How can a small protein hold on to a mostly helical surface where acidic and basic side chains crowd around a few hydrophobic ones? That is the problem posed by this site on an HDOD domain-containing protein from Calditrichota bacterium. All structures and binding outcomes here come from prediction, and none has been measured.

Target sequence: MNERFNEIAAKIDRFPSPNPVELKVIHLCADPQTMVSTLVKTISADQSLTAKILRIANSNYFNYPRVVHSIDSAVVVLGLDLLKDAALSISMHHYYKQFKSLEHFDFQYLWHHSILTALVSRALAEQTDPAQRELYYVAGFLHDIGKWVESVTIPDNYHFLVEKSARERVRLFQNERKFLKFHHGEVGSYLIQKWNLPENLVIMLRYHHDLEAFSGDETQWQQIRLVYLGNLMAHYIQGNLKGLKALQQFDPNLRKYFTYTADELEKTAGHLRKVIQSHQVIFNIHQI

Starting minibinder, 63 residues: MSEEERLLKLEYDFLLKEVGKAMRAGDDSADGREYKKDLKKTERELREIADANGEPYEPKKPQ

Backbone model:
Amino acid sequence: MNERFNEIAAKIDRFPSPNPVELKVIHLCADPQTMVSTLVKTISADQSLTAKILRIANSNYFNYPRVVHSIDSAVVVLGLDLLKDAALSISMHHYYKQFKSLEHFDFQYLWHHSILTALVSRALAEQTDPAQRELYYVAGFLHDIGKWVESVTIPDNYHFLVEKSARERVRLFQNERKFLKFHHGEVGSYLIQKWNLPENLVIMLRYHHDLEAFSGDETQWQQIRLVYLGNLMAHYIQGNLKGLKALQQFDPNLRKYFTYTADELEKTAGHLRKVIQSHQVIFNIHQI
Amino acid sequence: MSEEERLLKLEYDFLLKEVGKAMRAGDDSADGREYKKDLKKTERELREIADANGEPYEPKKPQ
Repeated sequence: MNERFNEIAAKIDRFPSPNPVELKVIHLCADPQTMVSTLVKTISADQSLTAKILRIANSNYFNYPRVVHSIDSAVVVLGLDLLKDAALSISMHHYYKQFKSLEHFDFQYLWHHSILTALVSRALAEQTDPAQRELYYVAGFLHDIGKWVESVTIPDNYHFLVEKSARERVRLFQNERKFLKFHHGEVGSYLIQKWNLPENLVIMLRYHHDLEAFSGDETQWQQIRLVYLGNLMAHYIQGNLKGLKALQQFDPNLRKYFTYTADELEKTAGHLRKVIQSHQVIFNIHQI
Repeated sequence: MSEEERLLKLEYDFLLKEVGKAMRAGDDSADGREYKKDLKKTERELREIADANGEPYEPKKPQ
């Protein structure tokens, strides 16, 4: 950790933790061995979280013929995946709202991209690391939290780097490295390490822009590599990249880690778009 | 003011702060020297824009 990182780390050290229920929800969502009963008990202990989950379960998205009155019944309507995803979204949204609104930070973009990357990363993991699929959802959801931390702790620097990166048509982490001597992956991983989240999740955040710098075991490297792909596919699906050449120009390192034909890319993107479409409620869940 | 000039002023303000920190800490590291070099370059570029626009140039001191 360099001297410049120590300054931002000191500011992060003063952040409140998520409240006990929020923190437990985050831990339970990341743990592939989470029992349904433990999640239900945790949600049911918080009236605000329960009320929001029940409102979702009773919404027109599900066409359930009876009013849902309990989290136990909500699991039947929503399924375990959407219950977890909703609880995580509500908990993290509540955590973010404790902080002052920031003039130069596009929270709506962060929110949408976080959920998109979470869904995409889990969908990719179902094919290659299905036992850990939920870990990739949480990793994708949290992967850019360091951008928000920078906007809170070093807002003028964050604003400068975003504007410069947009004008130069380079990715933010490149100018973060150049000017700050660290990037938002390091910042985000430092924050979630203070929450005592699993080390492999901390590593996935830390290294998702730094795959070549990771020197740990092959299993961890493959996890980082998959979140890296999840983020790139989220950018591809979000909109402005058309075709394999555009994606390769967006991130020239893609070829080092993945071999796609143009047909394979579009087949994968088509599948991911269907997954996203069937989960549209999650993007707006905090507004219901 | 042009978008290029606005961005250059943001960079200048960043570099002023980083050089000021380095001076207060006695930091002669490679990073501290790089910031000082970049500050002088950015200052020159802002002076050139001011001269081209017929405007006075007023440099700031690192804090």

Each step makes substitutions in the template, the best design so far. Arg4 and all residues numbered above 100 belong to the target, and the others named belong to the binder.

## Step 1

Problem: Leu7, in the binder's first helix, lies against the target's Glu163, Lys164 and Arg167. Asp27, in a loop, forms a salt bridge with Arg4 but sits near an acidic target residue. What does Leu7Tyr + Asp27Thr do?

Solution: The predicted effect is negative, and no reliable complex emerges. Tyrosine may crowd its neighbors, and threonine gives up the charge that paired with Arg4, but the two effects cannot be separated.

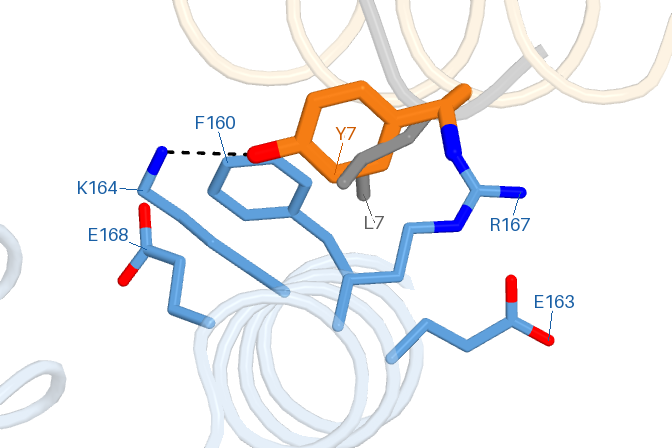
Leu7Tyr near Glu163, Lys164 and Arg167, with the old side chain gray, the new one orange and target residues blue. These views use one predicted model apiece and draw its polar contacts as dashes; a bond that most other predictions lack is treated as absent in the text.

## Step 2

Problem: Lys17, in the first helix, only grazes the target's Asp156. How does Lys17Arg fare?

Solution: Predicted affinity increases greatly, and this design becomes the template. Arg17 hydrogen-bonds to Asn157, and Leu10 now rests on Glu163. The guanidinium group, with its longer reach and several donors, probably finds a partner that lysine misses.

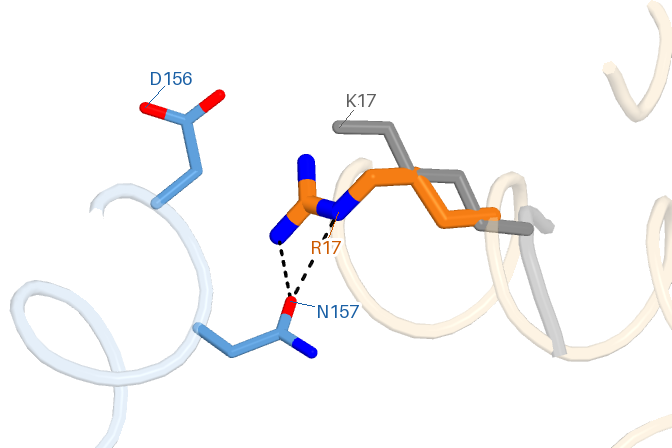
Lys17Arg beside the target's Asp156 and Asn157.

## Step 3

Problem: The binder's Glu3 sits near the like-charged Glu163, while Glu34, in the second helix, pairs with Lys181. What follows from Glu3Ala + Glu34His?

Solution: The pair is computed to be strongly unfavorable, leaving the binder's placement uncertain. Losing the Lys181 salt bridge may outweigh any relief from repulsion, though neither substitution is tested alone.

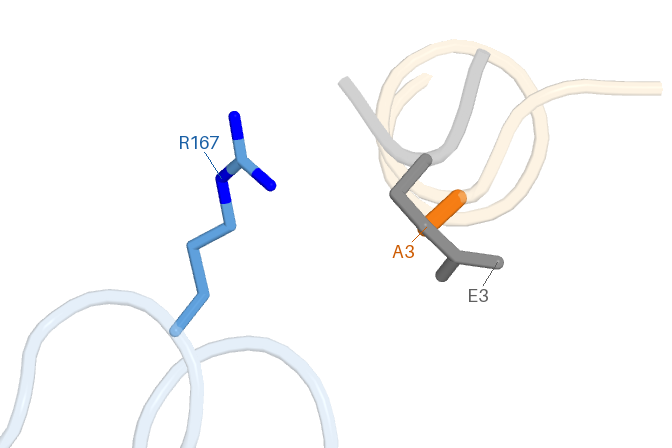
Glu3Ala with the target's Arg167.

## Step 4

Problem: Phe14, in the first helix, packs against the target's Asn157, Phe160 and Phe179. What is the effect of Phe14Glu?

Solution: It is predicted to diminish binding sharply, and no dependable pose is found. A carboxylate is costly to strip of water and probably cannot replace a ring among aromatic neighbors.

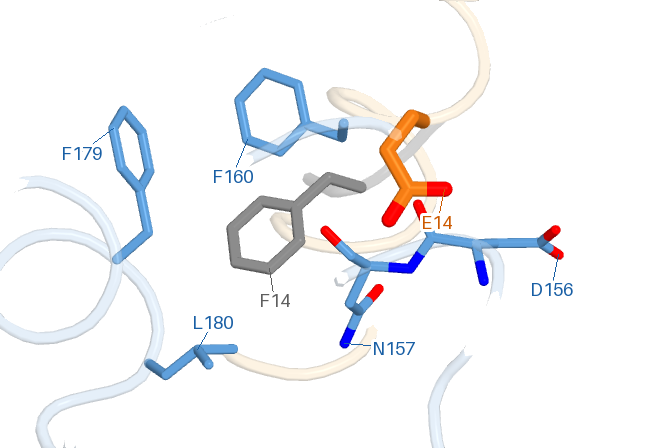
Phe14Glu, laid onto the earlier pose, among Asn157, Phe160 and Phe179.

## Step 5

Problem: The binder's Glu4, near the start of the first helix, makes only glancing contact with Arg167. How does the charge reversal Glu4Lys compare?

Solution: Predicted affinity is essentially unchanged, so the template stays. Lys4 lies against Arg167 despite their like charges, suggesting that this peripheral position tolerates either sign.

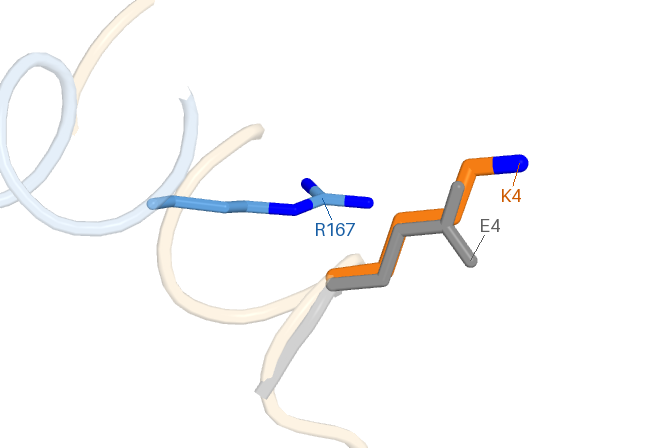
Glu4Lys next to the target's Arg167.

## Step 6

Problem: The binder's Glu3 is close to the acidic Glu163, and Glu18, later in the same helix, forms a salt bridge with Arg4. What does Glu3Arg + Glu18Asp do?

Solution: The result is far inferior by the score, with no trustworthy docking. Arginine might be repelled by Arg167, or the shorter aspartate might fall short of Arg4. Either substitution could be responsible.

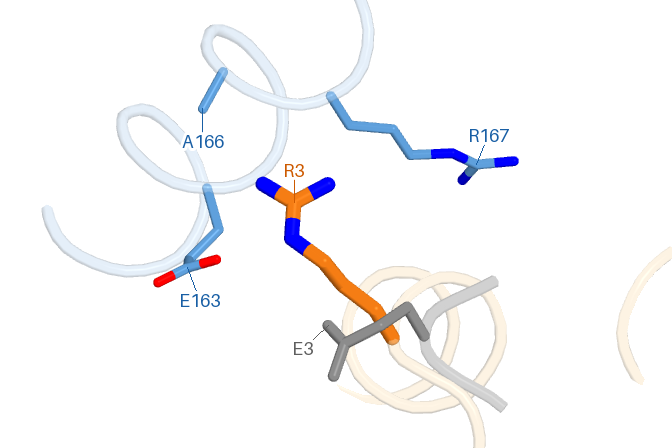
Glu3Arg near Glu163, Ala166 and Arg167.

## Step 7

Problem: In the second helix, Asp31 forms salt bridges with Arg4 and Lys181, while Asp38 has no consistent partner. What comes of Asp31Ser + Asp38Glu?

Solution: The predicted effect is positive, and both substitutions enter the template. The binder shifts: Ser31 hydrogen-bonds to the Phe179 backbone, while Glu38 packs against Lys164 and Phe179 and pairs with the lysine's charge.

In the first helix, Glu11 gains a salt bridge with Arg167, Phe14 reaches Asp156, and Leu15 meets Phe160. Glu3, Arg6 and Leu7 all leave Glu163. A smaller residue at 31 and a longer one at 38 plausibly allow a better seating, but the credit belongs to the pair.

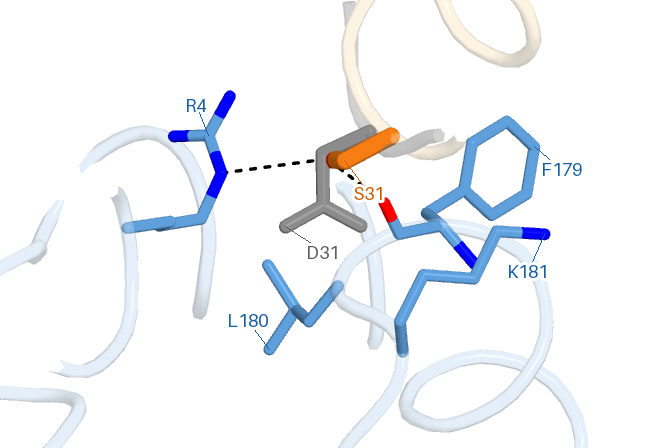
Asp31Ser, with the old binder laid onto the new pose, near Arg4, Phe179 and Lys181.

## Step 8

Problem: Phe14 now rests on Asp156, Asn157 and Phe160, and Ala30 in the second helix touches Lys181. How does Phe14Gln + Ala30Phe fare?

Solution: Predicted affinity decreases steeply, and the complex cannot be modelled with confidence. Glutamine probably covers Phe160 poorly, although the added bulk at position 30 could also interfere.

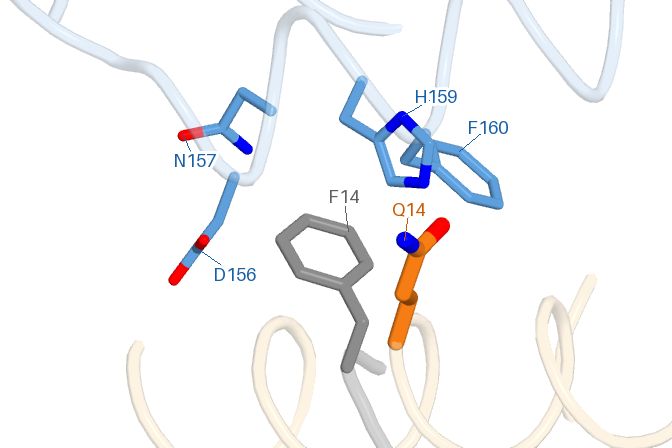
Phe14Gln near Asp156, Asn157, His159 and Phe160.

## Step 9

Problem: Leu15, in the first helix, contacts the target's Phe160. What happens with Leu15Val?

Solution: The substitution is computed to be unfavorable. Val15 still touches Phe160, but Glu18 loses a hydrogen bond to Asn157. Valine is shorter and less suited to a helix, which may subtly disturb the fit.

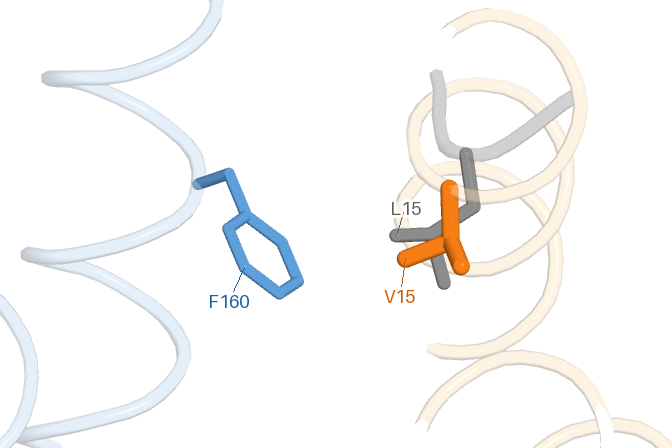
Leu15Val against the target's Phe160.

## Step 10

Problem: Glu18 has a salt bridge with Arg4 and a hydrogen bond to Asn157. What is the outcome of Glu18Phe?

Solution: It is predicted to boost binding and is carried forward. Phe18 packs against Arg4, possibly benefiting from the attraction between an aromatic face and a cation. Farther away, Glu4 and Leu7 settle on Arg167, the former with a salt bridge, and Lys41 moves away from the like-charged Lys164. The gain may therefore be spread across the interface.

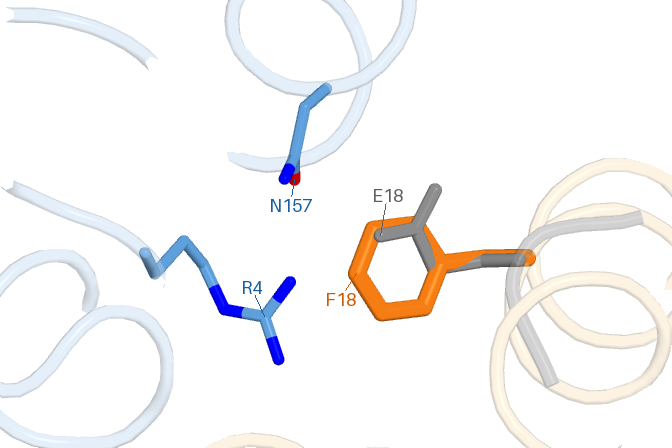
Glu18Phe beside the target's Arg4 and Asn157.

## Step 11

Problem: Phe14 sits against Asp156, Asn157 and Phe160. What does Phe14Tyr change?

Solution: The predicted effect is neutral, and phenylalanine is kept. Tyr14 retains Asp156 and Phe160 but trades Asn157 for His159, with which it forms a hydrogen bond. The shared ring seems to matter more than the added hydroxyl.

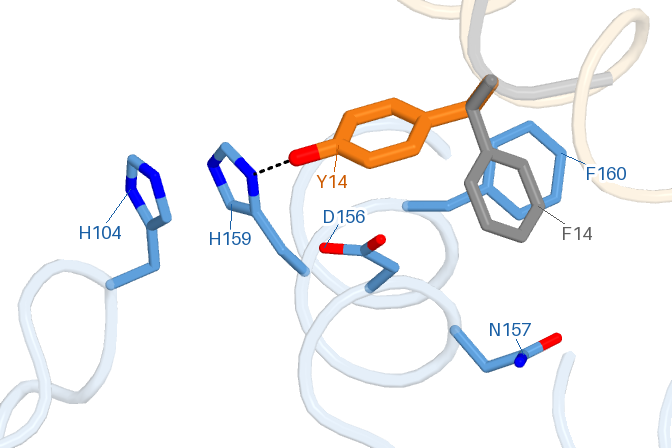
Phe14Tyr among Asp156, Asn157, His159 and Phe160.

## Step 12

Problem: Glu38 packs against Lys164 and Phe179 and forms salt bridges with Lys164 and Lys178, though it also lies near the acidic Glu168. How does Glu38Lys compare?

Solution: The predicted effect is strongly negative, and no convincing binding mode remains. The reversal likely turns two attractions into repulsions, more than Glu168 could offset.

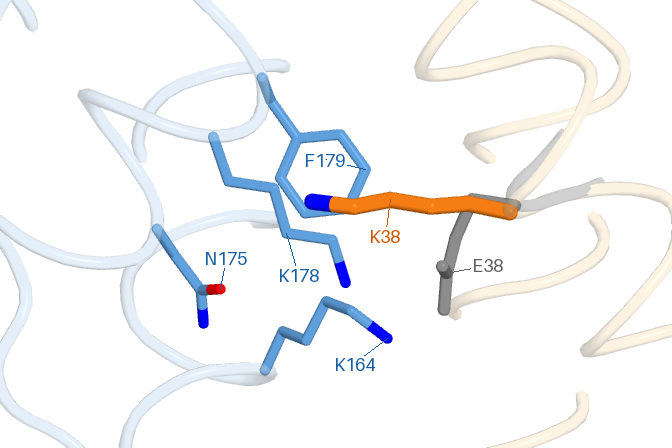
Glu38Lys, laid onto the earlier pose, near Lys164, Lys178 and Phe179.

## Step 13

Problem: Phe14 covers Asp156, Asn157 and Phe160, and its neighbor Leu15 also touches Phe160. What results from Phe14Gly + Leu15Phe?

Solution: This variant is far inferior by the score. Phe15 reaches Phe160 and Phe179, but Gly14 hardly meets Phe160, and the binder's Tyr35 loses that contact. Glu4 also leaves Arg167, and Glu11 approaches the like-charged Glu168. New contacts from Arg17 to Asp156 and Ser31 to Leu180 do not compensate. Glycine probably leaves a gap and loosens the helix, though the effect of Phe15 alone is unknown.

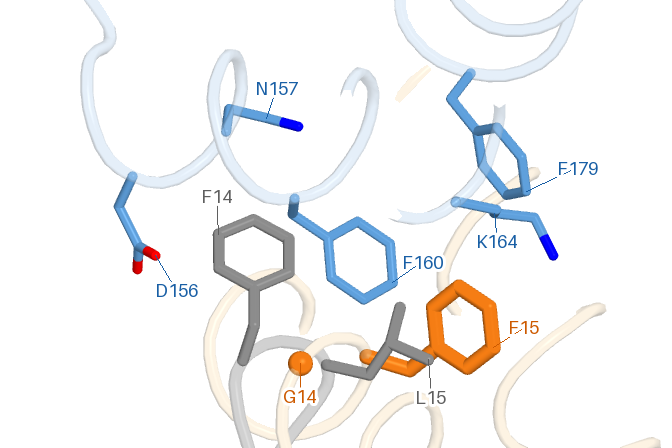
Phe14Gly + Leu15Phe facing Asp156, Asn157, Phe160 and Phe179.

## Step 14

Problem: Leu15 lies on the ring of Phe160. What is the effect of Leu15Glu?

Solution: Predicted affinity decreases markedly, and the binder has no well-defined position. Although Lys164 is nearby, this spot appears to need a nonpolar side chain.

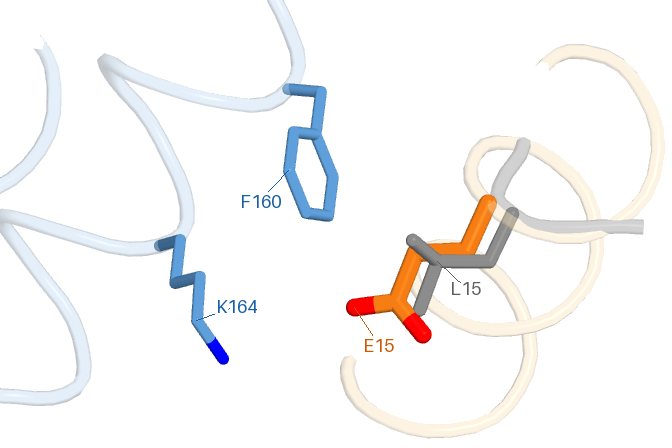
Leu15Glu, laid onto the earlier pose, near Phe160 and Lys164.

## Step 15

Problem: The template's Phe14 contacts Asp156, Asn157 and Phe160. How does Phe14Leu fare?

Solution: It is predicted to diminish binding. Leu14 keeps Asp156 and Phe160 but loses Asn157. Leu10 gains contacts with His159 and Glu163, and Arg17 pairs with Asp156, without making up the difference. Hydrophobicity alone seems a partial substitute for a broad, flat ring.

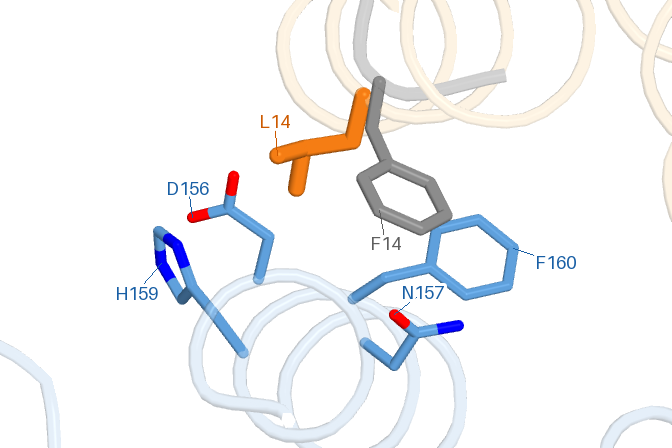
Phe14Leu near Asp156, Asn157, His159 and Phe160.

## What the target wants

The best design comes from step 10 and carries Lys17Arg + Glu18Phe + Asp31Ser + Asp38Glu. It is far superior to the start by the score, and its interface is predicted with confidence.

Final sequence: MSEEERLLKLEYDFLLRFVGKAMRAGDDSASGREYKKELKKTERELREIADANGEPYEPKKPQ

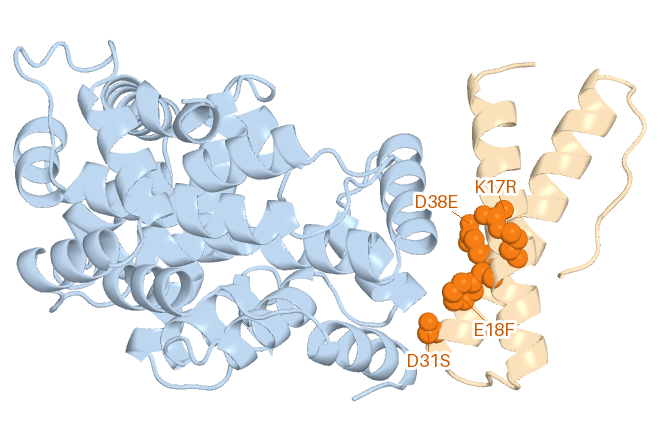
The final complex, with the target pale blue, the binder pale orange and the side chains that differ from the start as orange spheres.

The predictions favor a nonpolar center built around the target's Phe160. Binder position 14 does best with an aromatic ring, phenylalanine or tyrosine, and position 15 prefers leucine to valine or glutamate. Tyr35, never varied, packs against Phe160 and Phe179 and hydrogen-bonds to Asn157.

Around this center, the models place acids against the target's basic residues: Glu11 with Lys164 and Arg167, Glu38 with Lys164 and Lys178, Glu34 with Lys181, and Asp27 with Arg4. Yet a salt bridge is not always the preferred contact, since phenylalanine at 18 outdoes glutamate beside Arg4. A small serine at 31 is favored together with glutamate at 38. Arginine is preferred to lysine at 17, although it has no steady target contact in the final model, so its lasting role is unclear.

The predictions argue against acids at 14 or 15, loss of the ring at 14, and a positive charge at 38.